User: The target is a response regulatory domain-containing protein from Hyphomicrobiales.

Target sequence: MPRILVVDDEPLISMMVEDWLTELGCEVVGPVRSVADGIEFATAAALDGAILDIRLGDGDSYPLARALLSRGIPFAFATGQGDGGLEADFENQLILMKPFDFASVQDVVGKLLASQVTP

Starting binder: SRPSLDRIFREEDPEKRARLFREYLDYIVERFKKSLSPEEIKQILRDLEELIKQLFPDDPKKEEALRLTREFIEAVQ

Structure prediction before any mutation:
Amino acid sequence: MPRILVVDDEPLISMMVEDWLTELGCEVVGPVRSVADGIEFATAAALDGAILDIRLGDGDSYPLARALLSRGIPFAFATGQGDGGLEADFENQLILMKPFDFASVQDVVGKLLASQVTP
Amino acid sequence: SRPSLDRIFREEDPEKRARLFREYLDYIVERFKKSLSPEEIKQILRDLEELIKQLFPDDPKKEEALRLTREFIEAVQ
Repeated sequence: MPRILVVDDEPLISMMVEDWLTELGCEVVGPVRSVADGIEFATAAALDGAILDIRLGDGDSYPLARALLSRGIPFAFATGQGDGGLEADFENQLILMKPFDFASVQDVVGKLLASQVTP
Repeated sequence: SRPSLDRIFREEDPEKRARLFREYLDYIVERFKKSLSPEEIKQILRDLEELIKQLFPDDPKKEEALRLTREFIEAVQ
């Protein structure tokens, strides 16, 4: 059962993503709402992937993304209109565009999990 | 588990659709009742209204969903 970290500071969004991931047969780690609450998960939790909102109440999620990258854990950024571009280090990361629905989450999760099967 | 918003909006029977959406609203209230204040739960329901407008902008079925959501906002204590 794939373990997916969810970091988003909007309770409704976190609930919906958690419910969709559960429907997809994933185990949700968190969800957490901040960089501060997410950093231990990003650095130490057993994870197969993550979905990170770019903008959180305590700053952007790049510290979490860097931790996941250093561990080789695939992740996607959730982004909305007006969030701007990604830092150069993350230009090639998967993007989940807000507002998202079940189909978009399903697609991103499929891509995250497939990225672990590289020749 | 319960149907997503997409599945609820694809239900063509208006009575069944309304029942499913009320159950969805009940779930939201009950999920957050132990951890959030009534005012925070009302804000989640207002956020749901905005999400429905964004996801289903041209779907006339959203009007009933918005009305039901407002009923729940008024009932939150």

All structures and binding outcomes here are computed predictions, not laboratory measurements.

In the first trial, does the binder gain or lose affinity with R31->K + L48->Y?

Reply: It is predicted to lose affinity. Binder R31 lies against target M15 and forms a salt bridge with target E18, whereas the shorter lysine only grazes the methionine. Y48 reaches target M16 as well as L12, but binder I44 loses L12. The missing salt bridge may contribute to the loss. The starting design remains the parent.

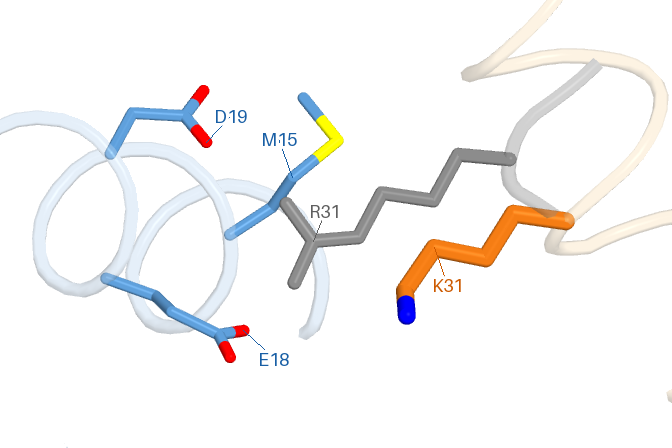
R31->K near target M15, E18 and D19, with the old side chain gray, the new one orange and target residues blue. Each close-up shows one of several predicted models, with close polar atoms joined by dashes; the description keeps to bonds found in a majority of the models.

User: Is binding lower or higher after D6->A + R31->F + L55->F?

Reply: Much lower, by prediction. The variant cannot be placed on the target with confidence, so its contacts are unknown. Phenylalanine cannot replace R31's salt bridge, but the other substitutions, both at lightly contacting positions, could also matter.

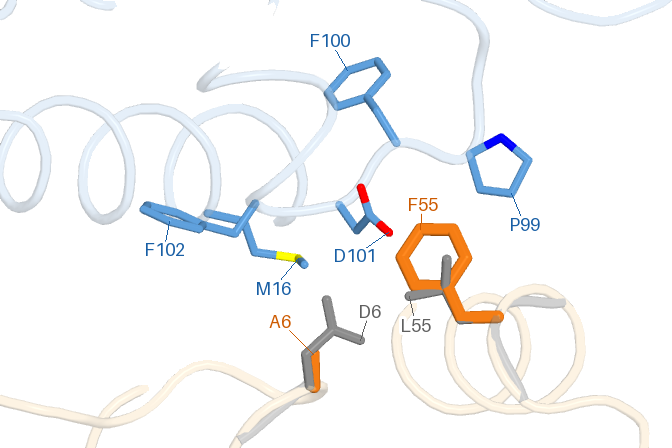
L55->F and D6->A, laid onto the parent's pose, near target M16, P99, F100, D101 and F102.

User: What would you expect from L36->F + I44->M?

Reply: Expect stronger binding, probably. Binder L36, in a loop, has no lasting contact, while F36 rests on target P11. M44 keeps that proline but gives up target L12. Aromatic rings pack well against proline, which may explain the gain. This variant becomes the parent.

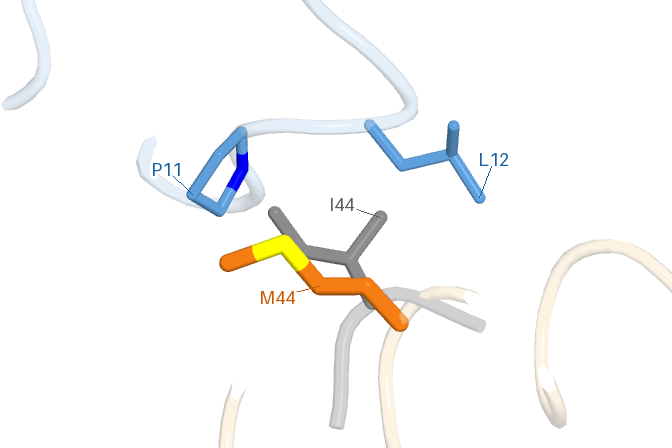
I44->M beside target P11 and L12.

User: Relative to that parent, is R7->Y + I28->L tighter or looser?

Reply: Far looser, in the prediction. Binder R7 lies against target E23, and tyrosine loses that contact. In helix 2, I28 touches both target L12 and M15, while leucine keeps only M15. Either loss could be responsible.

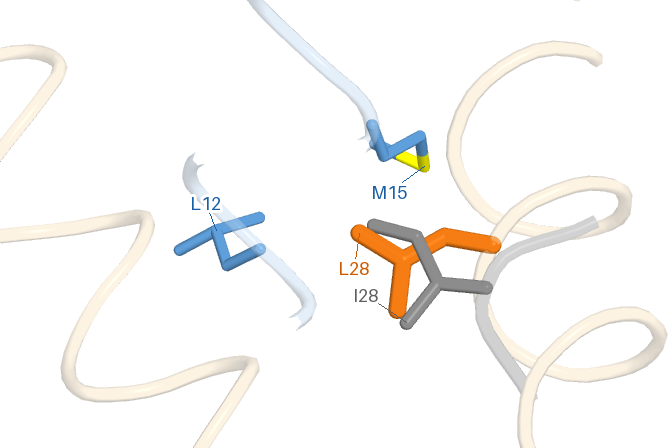
I28->L beside target L12 and M15.

User: Does D6->H + Y27->A + M44->I gain or lose affinity?

Reply: Neither; predicted affinity is about the same. Like the aspartate, H6 hydrogen-bonds to target W20 and touches F102, and I44 keeps target P11. A27 gives up target M15, but binder R2 and R31 move against it, perhaps compensating. The parent stays.

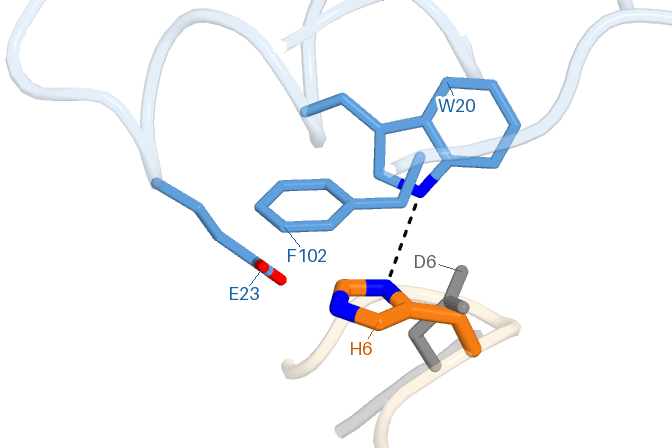
D6->H among target W20, E23 and F102.

User: Is binding lower or higher after Y27->I + I28->Y?

Reply: Predicted binding is much lower. I27 only brushes target M15, where the tyrosine was well seated, and Y28 keeps both target L12 and M15. The contacts alone do not explain so large a drop, though a bulky ring may fit poorly at position 28.

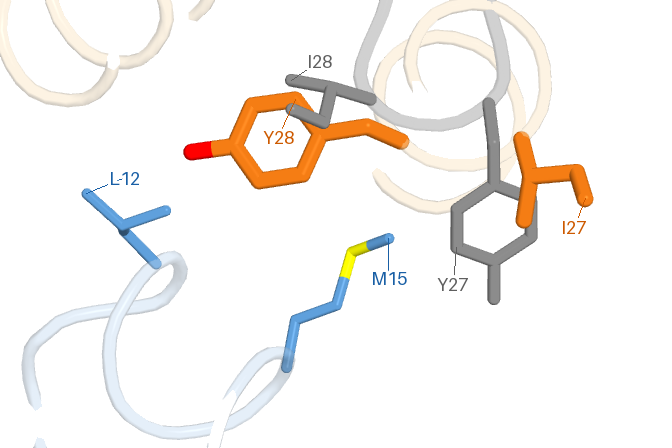
I28->Y and Y27->I beside target L12 and M15.

User: What should I expect from I28->A + R31->Y + L51->A?

Reply: Expect weaker binding, likely. Both alanines lose target L12, with A28 keeping M15 and A51 keeping M16. Y31 cannot form the salt bridge to target E18. Binder F32 and L55 pick up contacts, but apparently too little to offset the smaller side chains and missing charge.

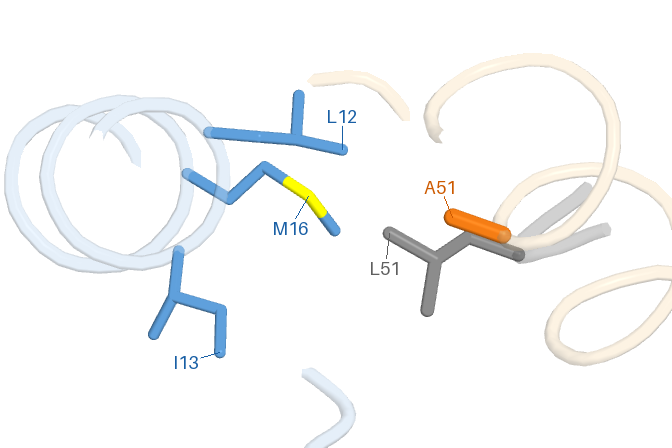
L51->A near target L12, I13 and M16.

User: Is D6->H + R7->Q a tighter or looser binder?

Reply: Tighter, as modelled. H6 trades the aspartate's hydrogen bond with target W20 for one with E23, and still touches F102. Q7 stays against target E23, and binder S4 gains target D19. Removing a negative charge near that glutamate may help, although H6 brought no net gain with its earlier partners. Both substitutions enter the parent.

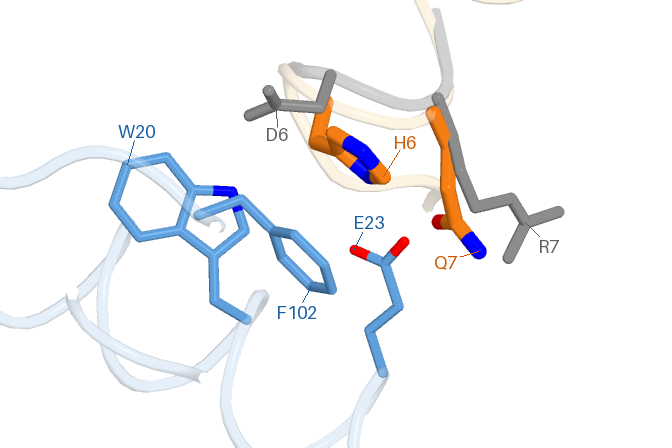
D6->H and R7->Q near target W20, E23 and F102.

User: Does L5->Q + I28->K gain or lose affinity?

Reply: It loses predicted affinity. Q5 makes only faint contacts, as the leucine did. K28 forms salt bridges with target E18 and D19 but leaves L12, and the binder shifts. Binder R2 loses its bridge to target D19, and H6 loses target F102. The new charge pairs seem to come at the expense of the existing fit.

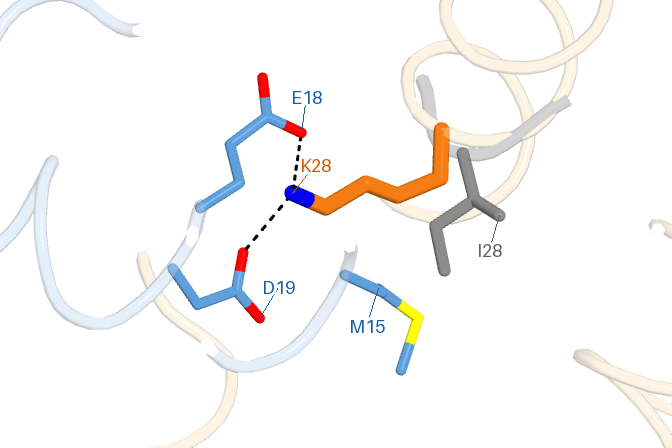
I28->K near target M15, E18 and D19, with the parent laid onto the new pose.

User: Is binding lower or higher after L5->F + L48->V + Q54->R?

Reply: Much lower, according to the prediction. Yet each substitution firms up a faint contact: F5 with target M16, V48 with L12 and R54 with P99. Binder H6 no longer packs against target E23, but the contacts do not account for the size of the loss.

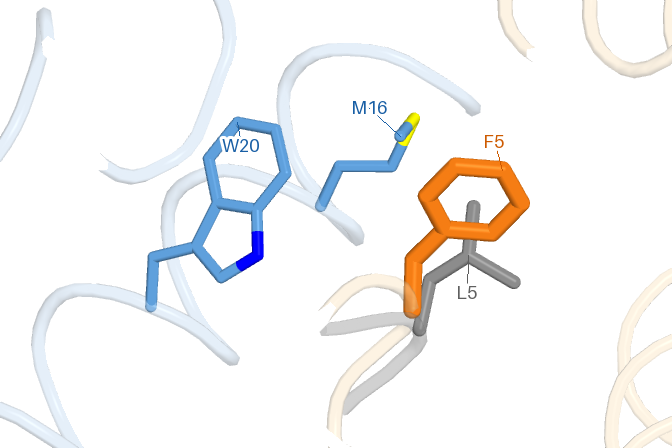
L5->F beside target M16 and W20.

User: What would you expect from M44->I + L68->M?

Reply: Probably weaker binding. I44 keeps target P11, and position 68, in helix 4, stays off the target either way. Binder L48, L51 and Q54 gain contacts, while S4 loses target D19. These changes offer no clear explanation.

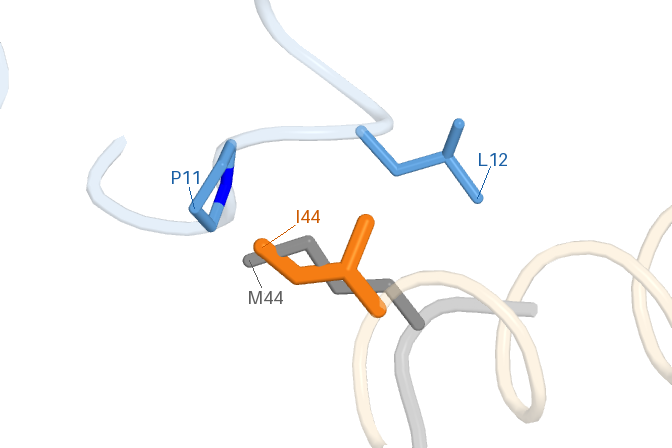
M44->I beside target P11 and L12.

User: Is Q54->A + R67->K tighter or looser than the parent?

Reply: Neither; modelled affinity roughly matches it. Glutamine and alanine at 54 both just skim target P99, and position 67 has no lasting contact with either side chain. Both positions seem to contribute little here, and the parent is unchanged.

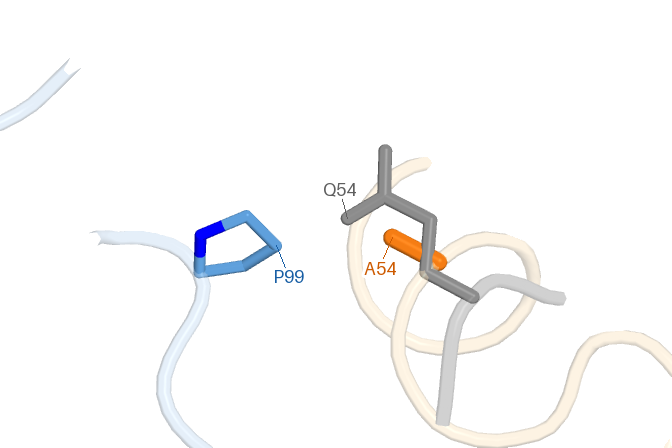
Q54->A beside target P99.

User: Does I8->V + Y27->G + M44->I gain or lose affinity?

Reply: It gains affinity, in the prediction. Position 8 remains off the target, G27 gives up target M15, and I44 keeps P11. Elsewhere, binder H6 gains target W20, L48 gains target L12 and Q54 gains target P99, while S4 loses target D19. Removing the tyrosine may let the helices settle differently, but no substitution is isolated, and I44 has also appeared in neutral and losing variants. All three are carried forward.

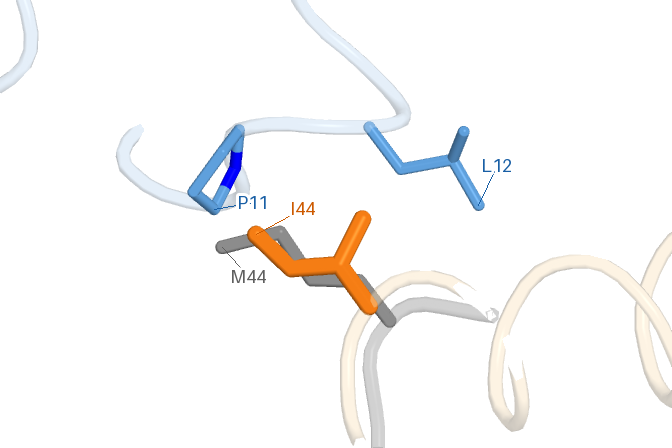
M44->I next to target P11 and L12.

User: Is binding lower or higher after D47->M + L55->K?

Reply: Lower, as computed. M47 lies against target E10 and L12, where the aspartate hardly reached L12. K55 keeps the leucine's contacts with target P99 and D101, adds F100 and hydrogen-bonds to the P99 backbone. Partly burying a charge may cost more than these contacts return.

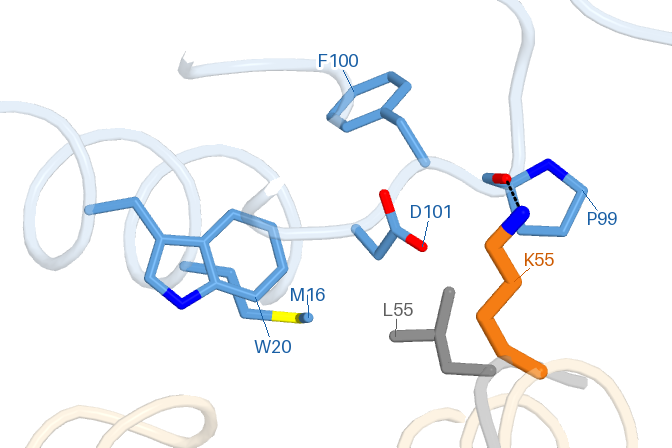
L55->K near target M16, W20, P99, F100 and D101.

User: What do you expect from H6->T + F36->A?

Reply: Expect much weaker binding. T6 hydrogen-bonds to target W20 and keeps F102, but loses the histidine's hold on E23. A36 no longer reaches target P11, and binder F32 loses target M15. Weakening two separate patches at once plausibly explains the drop.

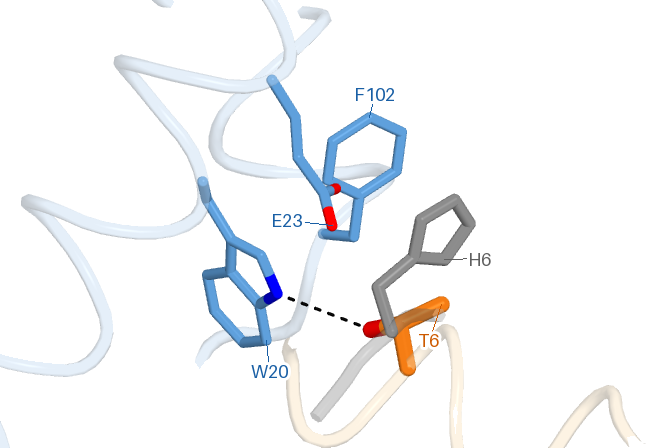
H6->T among target W20, E23 and F102.

User: Is S35->T + L55->I tighter or looser?

Reply: Neither; predicted binding is about the same. Position 35 stays clear of the target, and I55 keeps target D101 while losing P99. A similar hydrophobic side chain seems tolerated there. The parent is retained.

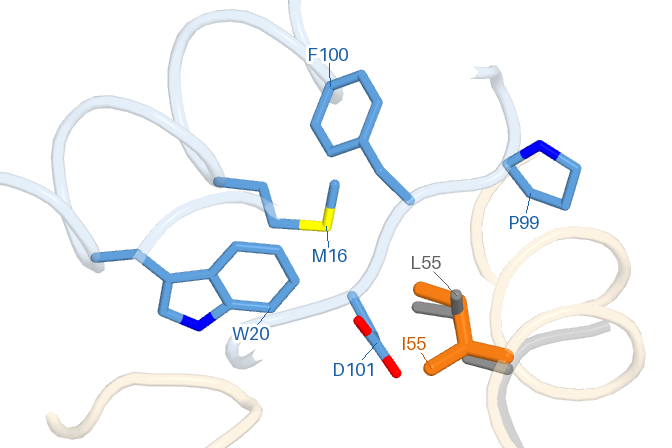
L55->I near target M16, W20, P99, F100 and D101.

User: Which design is best overall, and what does this target want from a binder?

Reply: The best carries D6->H + R7->Q + I8->V + Y27->G + L36->F, with position 44 back at isoleucine. It is predicted to bind far better than the start, with a confidently modelled interface.

Final binder: SRPSLHQVFREEDPEKRARLFREYLDGIVERFKKSFSPEEIKQILRDLEELIKQLFPDDPKKEEALRLTREFIEAVQ

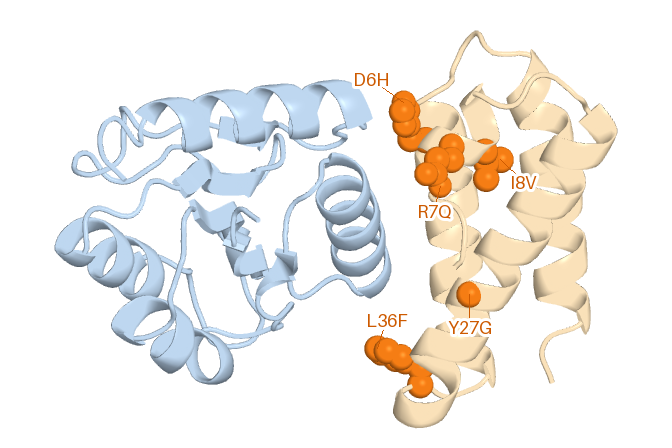
The final complex, with the target pale blue, the binder pale orange and side chains that differ from the start as orange spheres.

The predictions favor hydrophobic cover for target P11, L12, M15 and M16. Binder F32, F36 and I44 surround the proline, Y24, I28 and F32 meet the first methionine, and L48 and L51 cover target L12, with L51 also reaching target M16. At binder position 55, leucine or isoleucine suits the target loop around P99 and D101.

They also favor polar partners for the target's acidic residues: binder R31 for E18, R2 for D19, and S4, H6 and Q7 for E23. The histidine also lies against target W20 and F102. Binder position 27 can be small, and 44 accepts isoleucine or methionine.

The changes to avoid are replacing binder I28 or R31, putting lysine at 55, and shrinking H6 and F36 together. Every such variant is predicted to bind less well, though each carries several substitutions, so individual blame is uncertain. Extra contacts or salt bridges alone do not ensure better predicted binding.